# Nanobody substitutions against Peptidase M15 from Vibrionaceae

The target, Peptidase M15: MPIEGKYFKAHELACKCCGKHGVTQDLVNRLDLLRELWGKPIVLSSAYRCRNHPEERHKDTVGRHVQGIAVDIKYTGGELIELIALAKSLGFKGFGIAKTFLHIDLRKQDRYSVWFYN

The starting nanobody, numbered sequentially along the chain: QVQLQESGGGLVQAGGSLRLSCVASGRISIFDVQVWFRQAPGKERKFVAAILEERLIYAESVKGRFTISRDNAKNTVHLQMNSLKPEDTAVYYCHSVDPDSTVTYWGKGTQVTVSS

All structures here, and all verdicts on whether binding rises, falls or holds, are computed rather than measured.

## 1. Pro99 to Thr

Changing Pro99 to Thr in the nanobody's CDR3 is predicted to be very harmful. The proline hydrogen-bonds through its backbone to the target's Arg30, whereas the mutant cannot be placed reliably on the target. Proline's ring restricts the backbone, so the loop may depend on it for its shape. The starting sequence remains the working design.

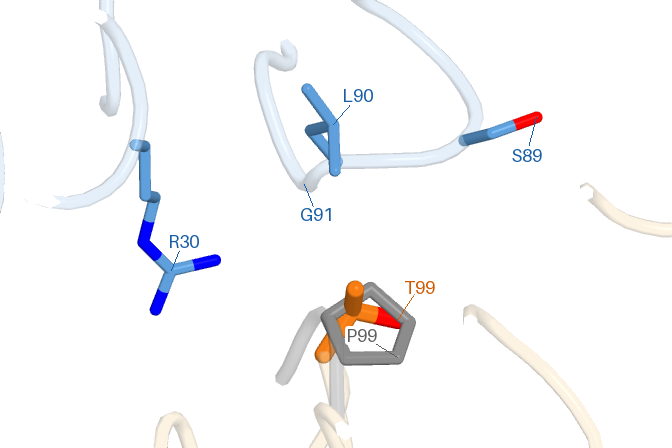
Pro99 to Thr, laid onto the earlier design's pose near target Arg30, Ser89, Leu90 and Gly91, with the old side chain gray, the new one orange and target residues blue. In every panel, a dashed line is a polar contact in that particular model; the description keeps to bonds found in a majority of the models.

## 2. Arg55 to Gly

With Arg55 changed to Gly in CDR2, the nanobody is predicted to bind better. The arginine's salt bridge to target Glu82 disappears, and glycine makes no lasting contact, but there are gains elsewhere. Nanobody Glu54 pairs with target Lys88, Pro99 settles against target Leu90, and framework Phe47 adds a backbone hydrogen bond to target Glu36.

Glycine's small size and flexibility may let CDR2 turn more comfortably and seat the whole nanobody better. This mutant becomes the working design.

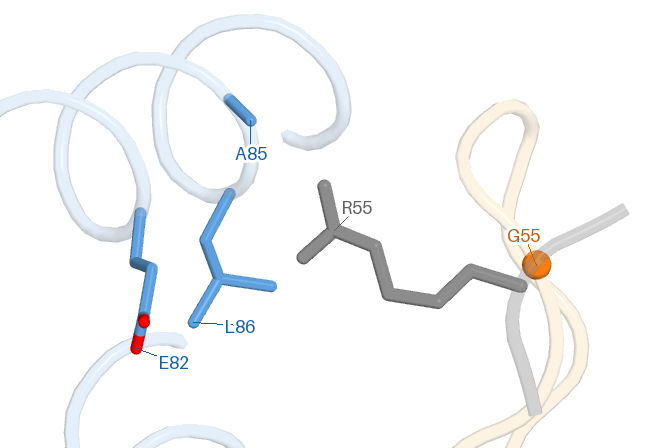
Arg55 to Gly, with target Glu82, Ala85 and Leu86.

## 3. Thr104 to Asn

The modelled interface deteriorates sharply when Thr104 in CDR3 becomes Asn. The threonine has no stable contact with the target, yet the mutant yields no trustworthy complex. The contacts do not explain this, and the substitution is set aside.

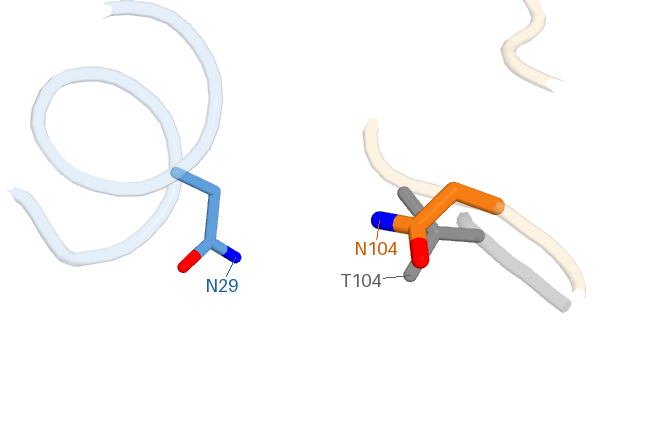
Thr104 to Asn, with target Asn29.

## 4. Asp32 to Lys, Val97 to Ile and Thr104 to Asn

Combining Asp32 to Lys in CDR1 with Val97 to Ile and Thr104 to Asn in CDR3 is predicted to be helpful. Nanobody positions 32 and 104 make no persistent target contact before or after, and Ile97 only grazes target Leu33, as the valine does.

The contacts offer no explanation, and no single substitution can take the credit. Since Asn104 fares so badly alone, its predicted effect seems to depend on the surrounding sequence. All three enter the working design.

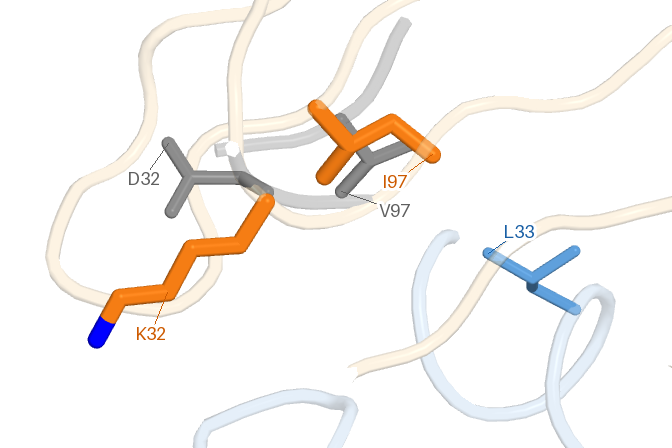
Val97 to Ile and Asp32 to Lys, with target Leu33.

## 5. Phe31 to Leu and Ile57 to Arg

A mutant carrying Phe31 to Leu in CDR1 and Ile57 to Arg in CDR2 is predicted to bind better. Neither residue at nanobody position 31 engages the target. Ile57 rests against target Leu37; Arg57 keeps that contact, reaches target Leu86 and forms a salt bridge with target Glu82.

Arginine suits such a spot because its hydrocarbon stem can lie along leucines while its charged tip meets a carboxylate. That is the likelier source of the gain, though the two substitutions are not separated. Both are carried forward.

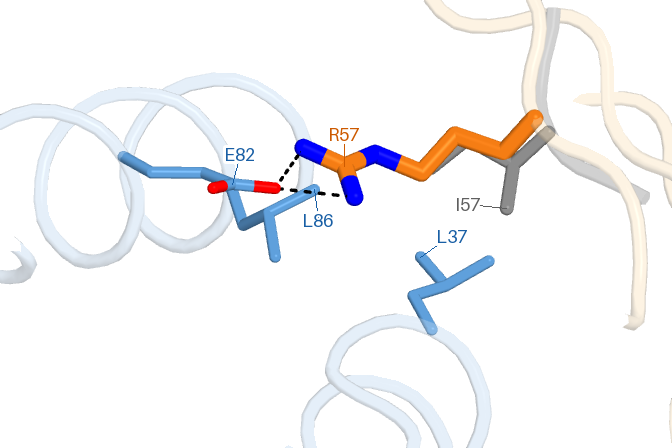
Ile57 to Arg, with target Leu37, Glu82 and Leu86.

## 6. Pro99 to Ala and Thr102 to Ala

Replacing both Pro99 and Thr102 in CDR3 with Ala makes the modelled interface deteriorate severely. Ala99 keeps the backbone hydrogen bond to target Arg30 but loses proline's hydrophobic contact with target Leu90. Ala102 still sits against target Asp26, as the threonine does. The visible loss points toward position 99, although this pair cannot settle the matter. Neither substitution is kept.

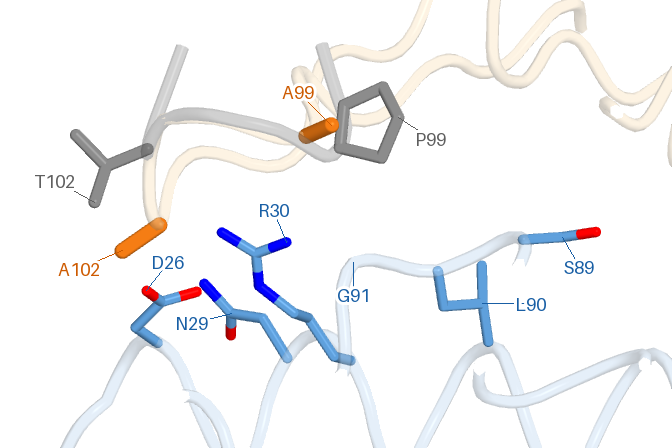
Pro99 to Ala and Thr102 to Ala, with target Asp26, Asn29, Arg30, Ser89, Leu90 and Gly91.

## 7. Gly55 to Arg, Pro99 to Ala and Thr102 to Ala

Returning Gly55 to Arg, together with Pro99 to Ala and Thr102 to Ala, is predicted to be very harmful. The two alanines behave as before: the target's Arg30 and Asp26 stay engaged, while position 99 lets go of its Leu90.

Arg55 leans against target Ala85, which glycine does not. Meanwhile nanobody Glu54 loses its salt bridge to target Lys88, and framework Glu44 parts from target Lys6. The arginine does not rescue the alanine pair, and the working design stands.

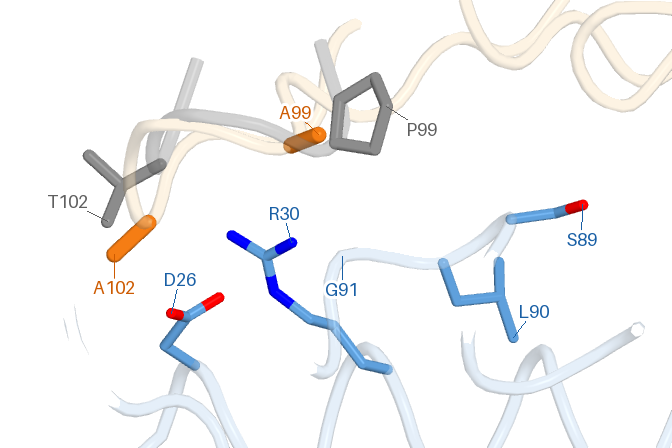
Pro99 to Ala and Thr102 to Ala, with target Asp26, Arg30, Ser89, Leu90 and Gly91.

## 8. Pro99 to Ala

With Pro99 to Ala as its only substitution, the nanobody is predicted to bind much worse. The backbone bond to target Arg30 survives, the contact with target Leu90 goes, and closer packing of nanobody Ile97 against target Leu33 fails to compensate.

This substitution is therefore enough for a large predicted loss. Proline probably supplies both a stiff backbone and a compact nonpolar surface, so it stays.

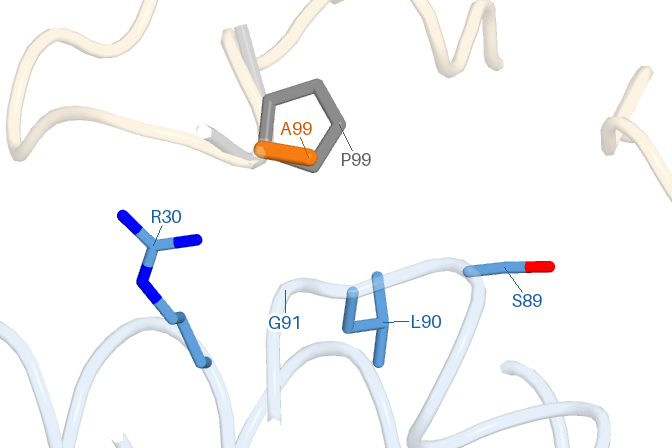
Pro99 to Ala, with target Arg30, Ser89, Leu90 and Gly91.

## 9. Gly55 to Arg and Thr102 to Ala

Gly55 to Arg paired with Thr102 to Ala is predicted to bind worse, though the drop is smaller than with Ala99. Arg55 regains its salt bridge to target Glu82, but nanobody Glu54 again loses target Lys88. Ala102 only brushes target Asp26 and Arg30, where threonine sits firmly against Asp26.

Either substitution could contribute. The CDR2 exchange reverses part of what the second mutant gains, suggesting that arginine here makes its salt bridge at a neighbour's expense. Both are discarded.

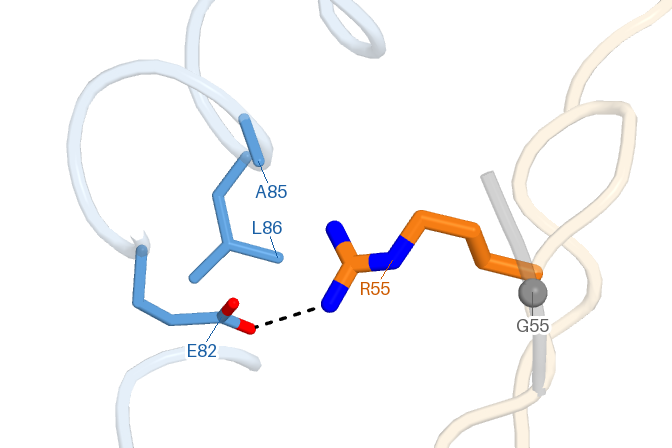
Gly55 to Arg, with target Glu82, Ala85 and Leu86.

## 10. Glu53 to Gly, Gly55 to Arg and Pro99 to Ala

The modelled interface deteriorates greatly with Glu53 to Gly and Gly55 to Arg in CDR2, plus Pro99 to Ala. Gly53 gives up the glutamate's light contact with target Lys88 and Ser89. Arg55 pairs with target Glu82, while nanobody Glu54 loses target Lys88 and Arg57 loses target Leu86.

Ala99 lacks even the bond to target Arg30, merely skimming that residue and the stretch from Ser89 to Gly91. Ala99 could account for the result alone, so little can be concluded about Gly53. The working design is unchanged.

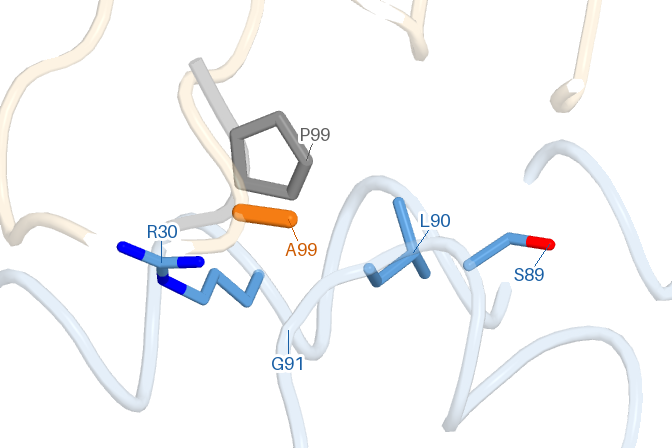
Pro99 to Ala, with target Arg30, Ser89, Leu90 and Gly91.

## 11. Ile28 to Thr, Glu54 to Ser and Pro99 to Ala

Ile28 to Thr in CDR1, Glu54 to Ser in CDR2 and Pro99 to Ala in CDR3 are together predicted to be highly harmful. In the working design, Ile28 has no lasting target contact, Glu54 pairs with target Lys88, and Pro99 meets target Arg30 and Leu90. The mutant has no dependable pose from which to read new contacts. With Ala99 present, the other two cannot be judged, and none is retained.

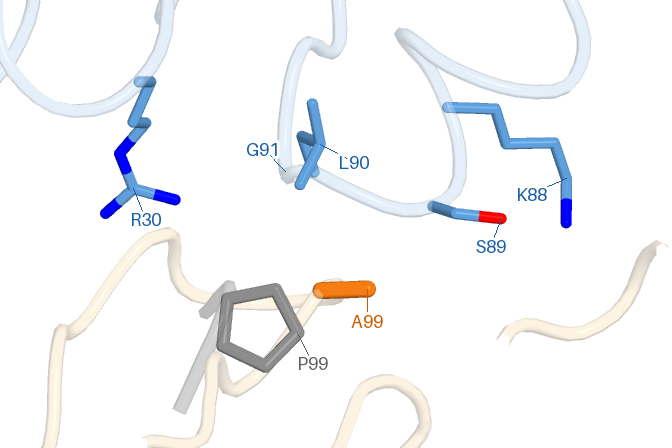
Pro99 to Ala, with target Arg30, Lys88, Ser89, Leu90 and Gly91.

## 12. Leu52 to Tyr

Changing Leu52 to Tyr in CDR2 gives a mutant predicted to bind far worse. Leucine nestles against target Leu37 and Ser89; tyrosine keeps Ser89 but trades Leu37 for Leu86. Nanobody Val33 gains contact with target Ser89 and Leu90, while Arg57 loses its salt bridge to target Glu82 and Glu44 separates from target Lys6.

These scattered changes suggest that the aromatic ring is too bulky for the space between the target's helices and shifts the nanobody. Leu52 stays.

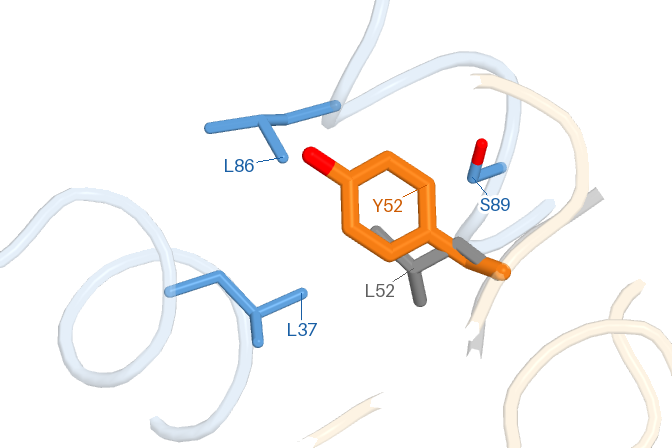
Leu52 to Tyr, with target Leu37, Leu86 and Ser89.

## 13. Pro99 to Ser and Ser101 to Thr

Pro99 to Ser with Ser101 to Thr, both in CDR3, is predicted to do substantial harm. The original residues each make a backbone hydrogen bond to target Arg30, and neither replacement does. Ser99 leaves target Leu90 and only grazes Ser89 and Gly91, while Thr101 has no stable contact.

Nanobody Asp100 also loses its salt bridge to target Lys93, and Arg57 comes away from target Leu37. The loop appears to have slipped, though the blame cannot be divided. The mutant is dropped.

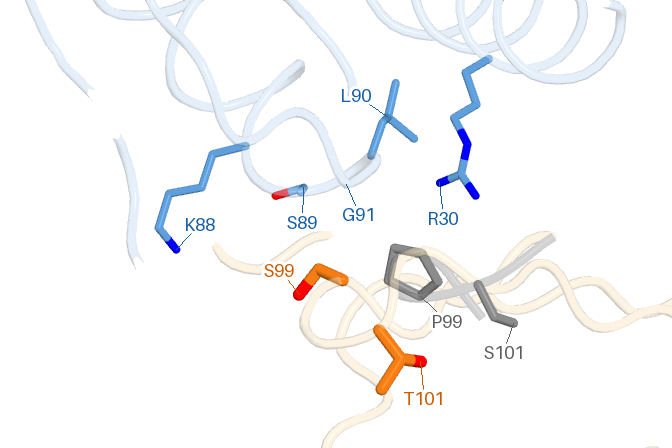
Pro99 to Ser and Ser101 to Thr, with target Arg30, Lys88, Ser89, Leu90 and Gly91.

## 14. Pro99 to Asp

The Pro99 to Asp mutant is predicted to bind much worse. Where proline engages target Arg30 and Leu90, aspartate gives no credible bound arrangement. An acid might seem attractive near the target's arginine, but it removes the ring and would put charge beside a leucine. As with Thr and Ala, losing proline's shape is a plausible cause, and the working design keeps it.

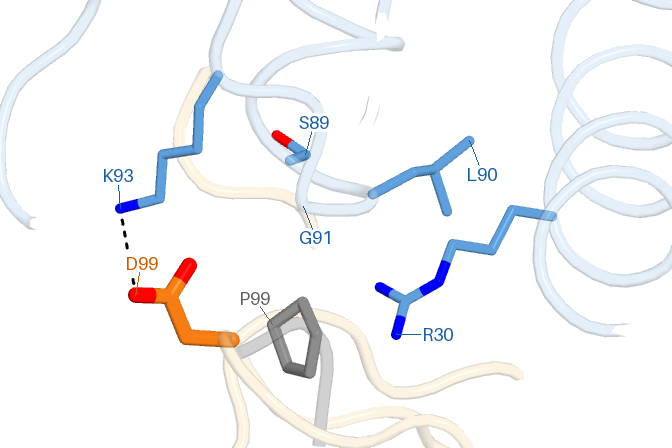
Pro99 to Asp, with target Arg30, Ser89, Leu90, Gly91 and Lys93.

## 15. Leu52 to Ile

Leu52 to Ile is predicted to be harmless, with no clear gain. Isoleucine touches the same target residues, Leu37 and Ser89. Nanobody Val35 picks up target Leu33, while Phe37 loses target Glu36, Arg57 loses target Leu86, and Glu44 no longer forms its salt bridge to target Lys6.

These shifts apparently balance out. Set beside the tyrosine result, this suggests the site prefers an aliphatic side chain of leucine's size. The working design retains Leu52.

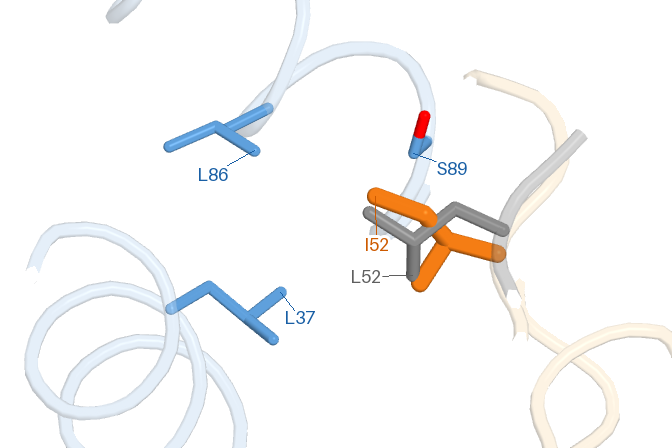
Leu52 to Ile, with target Leu37, Leu86 and Ser89.

## 16. Glu53 to Gln, Pro99 to Val and Thr102 to Asn

With Glu53 to Gln, Pro99 to Val and Thr102 to Asn, the modelled interface deteriorates markedly. Gln53 skims target Lys88 and Ser89 like the glutamate, and Asn102 stays against target Asp26. Val99 preserves the contacts with target Arg30 and Leu90 and adds Gly91, but nanobody Asp100 loses its salt bridge to target Lys93.

Valine is not tested alone, but the result fits the idea that hydrophobic contact cannot replace proline's control of the loop. None of the three is adopted.

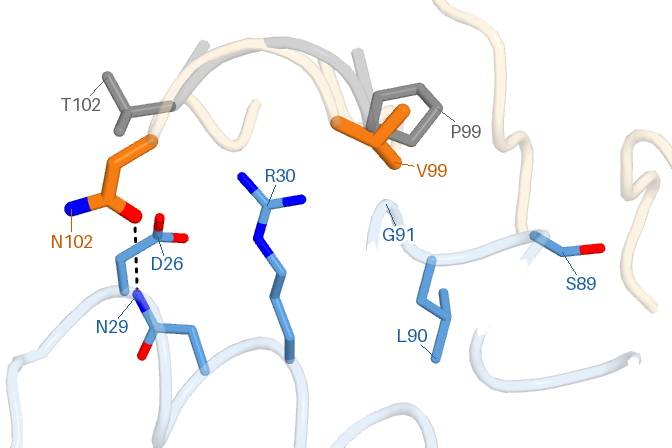
Pro99 to Val and Thr102 to Asn, with target Asp26, Asn29, Arg30, Ser89, Leu90 and Gly91.

## 17. Glu53 to Thr

Predicted binding is essentially unchanged when Glu53 in CDR2 becomes Thr. The glutamate, which pairs with target Lys88 in the starting design, only lightly touches Lys88 and Ser89 in the working design. Threonine hydrogen-bonds to target Ser89 instead. Such a bond may add little when water offers both partners an alternative, and Glu53 is left in place.

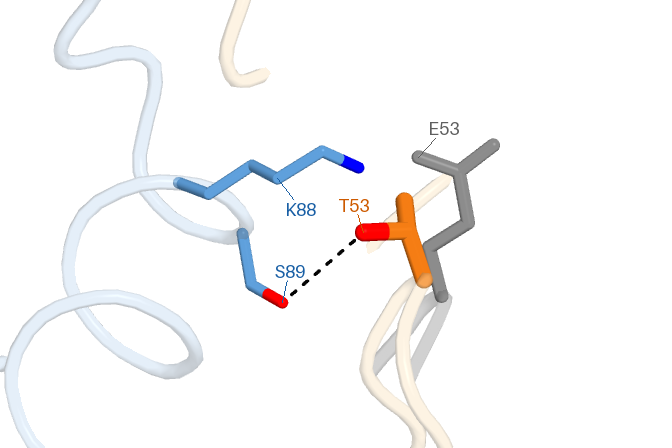
Glu53 to Thr, with target Lys88 and Ser89.

## 18. Ser29 to Glu and Glu54 to Ser

Ser29 to Glu in CDR1 with Glu54 to Ser in CDR2 is predicted to be harmless, leaving binding about level. Nanobody position 29 makes no lasting contact either way. Ser54 gives up the salt bridge to target Lys88 and hydrogen-bonds to target Ser89, including through the backbone.

The new bonds may offset the lost charge pair, which therefore looks replaceable and is unlikely to be the sole benefit of Gly55. The working design stays as it is.

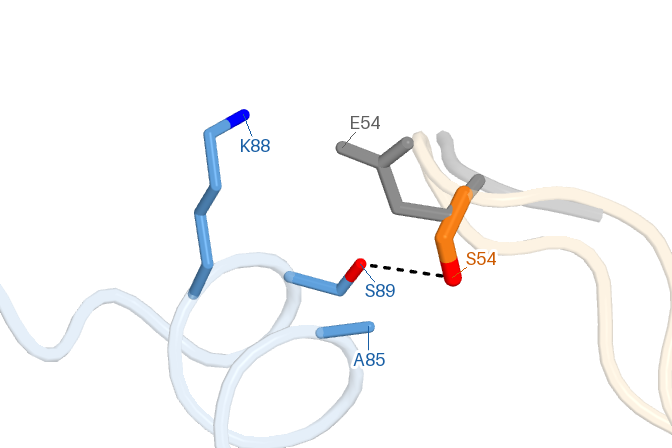
Glu54 to Ser, with target Ala85, Lys88 and Ser89.

## The best design and what the target wants

The best design overall is the fifth mutant: QVQLQESGGGLVQAGGSLRLSCVASGRISILKVQVWFRQAPGKERKFVAAILEEGLRYAESVKGRFTISRDNAKNTVHLQMNSLKPEDTAVYYCHSIDPDSTVNYWGKGTQVTVSS

It carries Phe31 to Leu, Asp32 to Lys, Arg55 to Gly, Ile57 to Arg, Val97 to Ile and Thr104 to Asn. It is predicted to bind far better than the starting nanobody, and its interface is modelled with confidence.

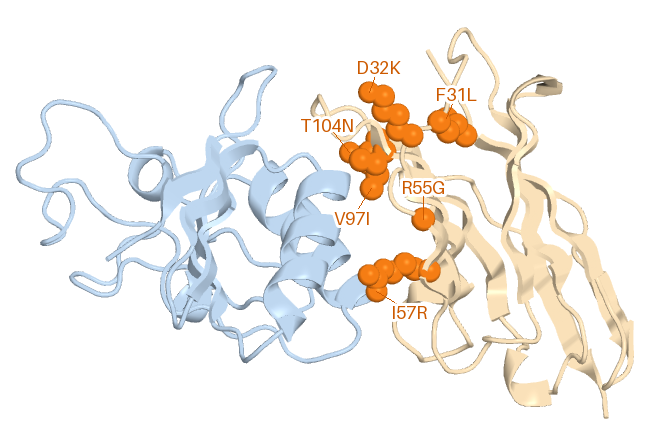
The whole final complex, with the target pale blue, the nanobody pale orange and side chains that differ from the start as orange spheres.

Above all, the predictions favor proline at nanobody position 99, against target Arg30 and Leu90. Every mutant lacking it fares much worse, with Thr, Ala and Asp each tested alone. The neighbouring Asp100 supplies an acid for target Lys93, Ser101 a backbone bond to target Arg30, and Thr102 contact with target Asp26, though none is varied by itself.

In CDR2, the predictions favor Leu or Ile at 52 against target Leu37, glycine at 55, and a long, positively charged side chain at 57 that can cross the target's leucines to its Glu82. Positions 53 and 54 accept either glutamate or a small hydroxyl residue near target Lys88 and Ser89. The framework, never varied here, completes the modelled interface: Phe37 and Phe47 cover target Glu36, Phe47 also meets target Leu37, and Glu44 and the backbone of Arg45 hold target Lys6.

The predictions argue against replacing Pro99, putting a bulky ring such as tyrosine at 52, restoring arginine at 55, or introducing Asn104 without the substitutions that accompany it. They favor keeping the loops well seated over adding a contact that displaces others.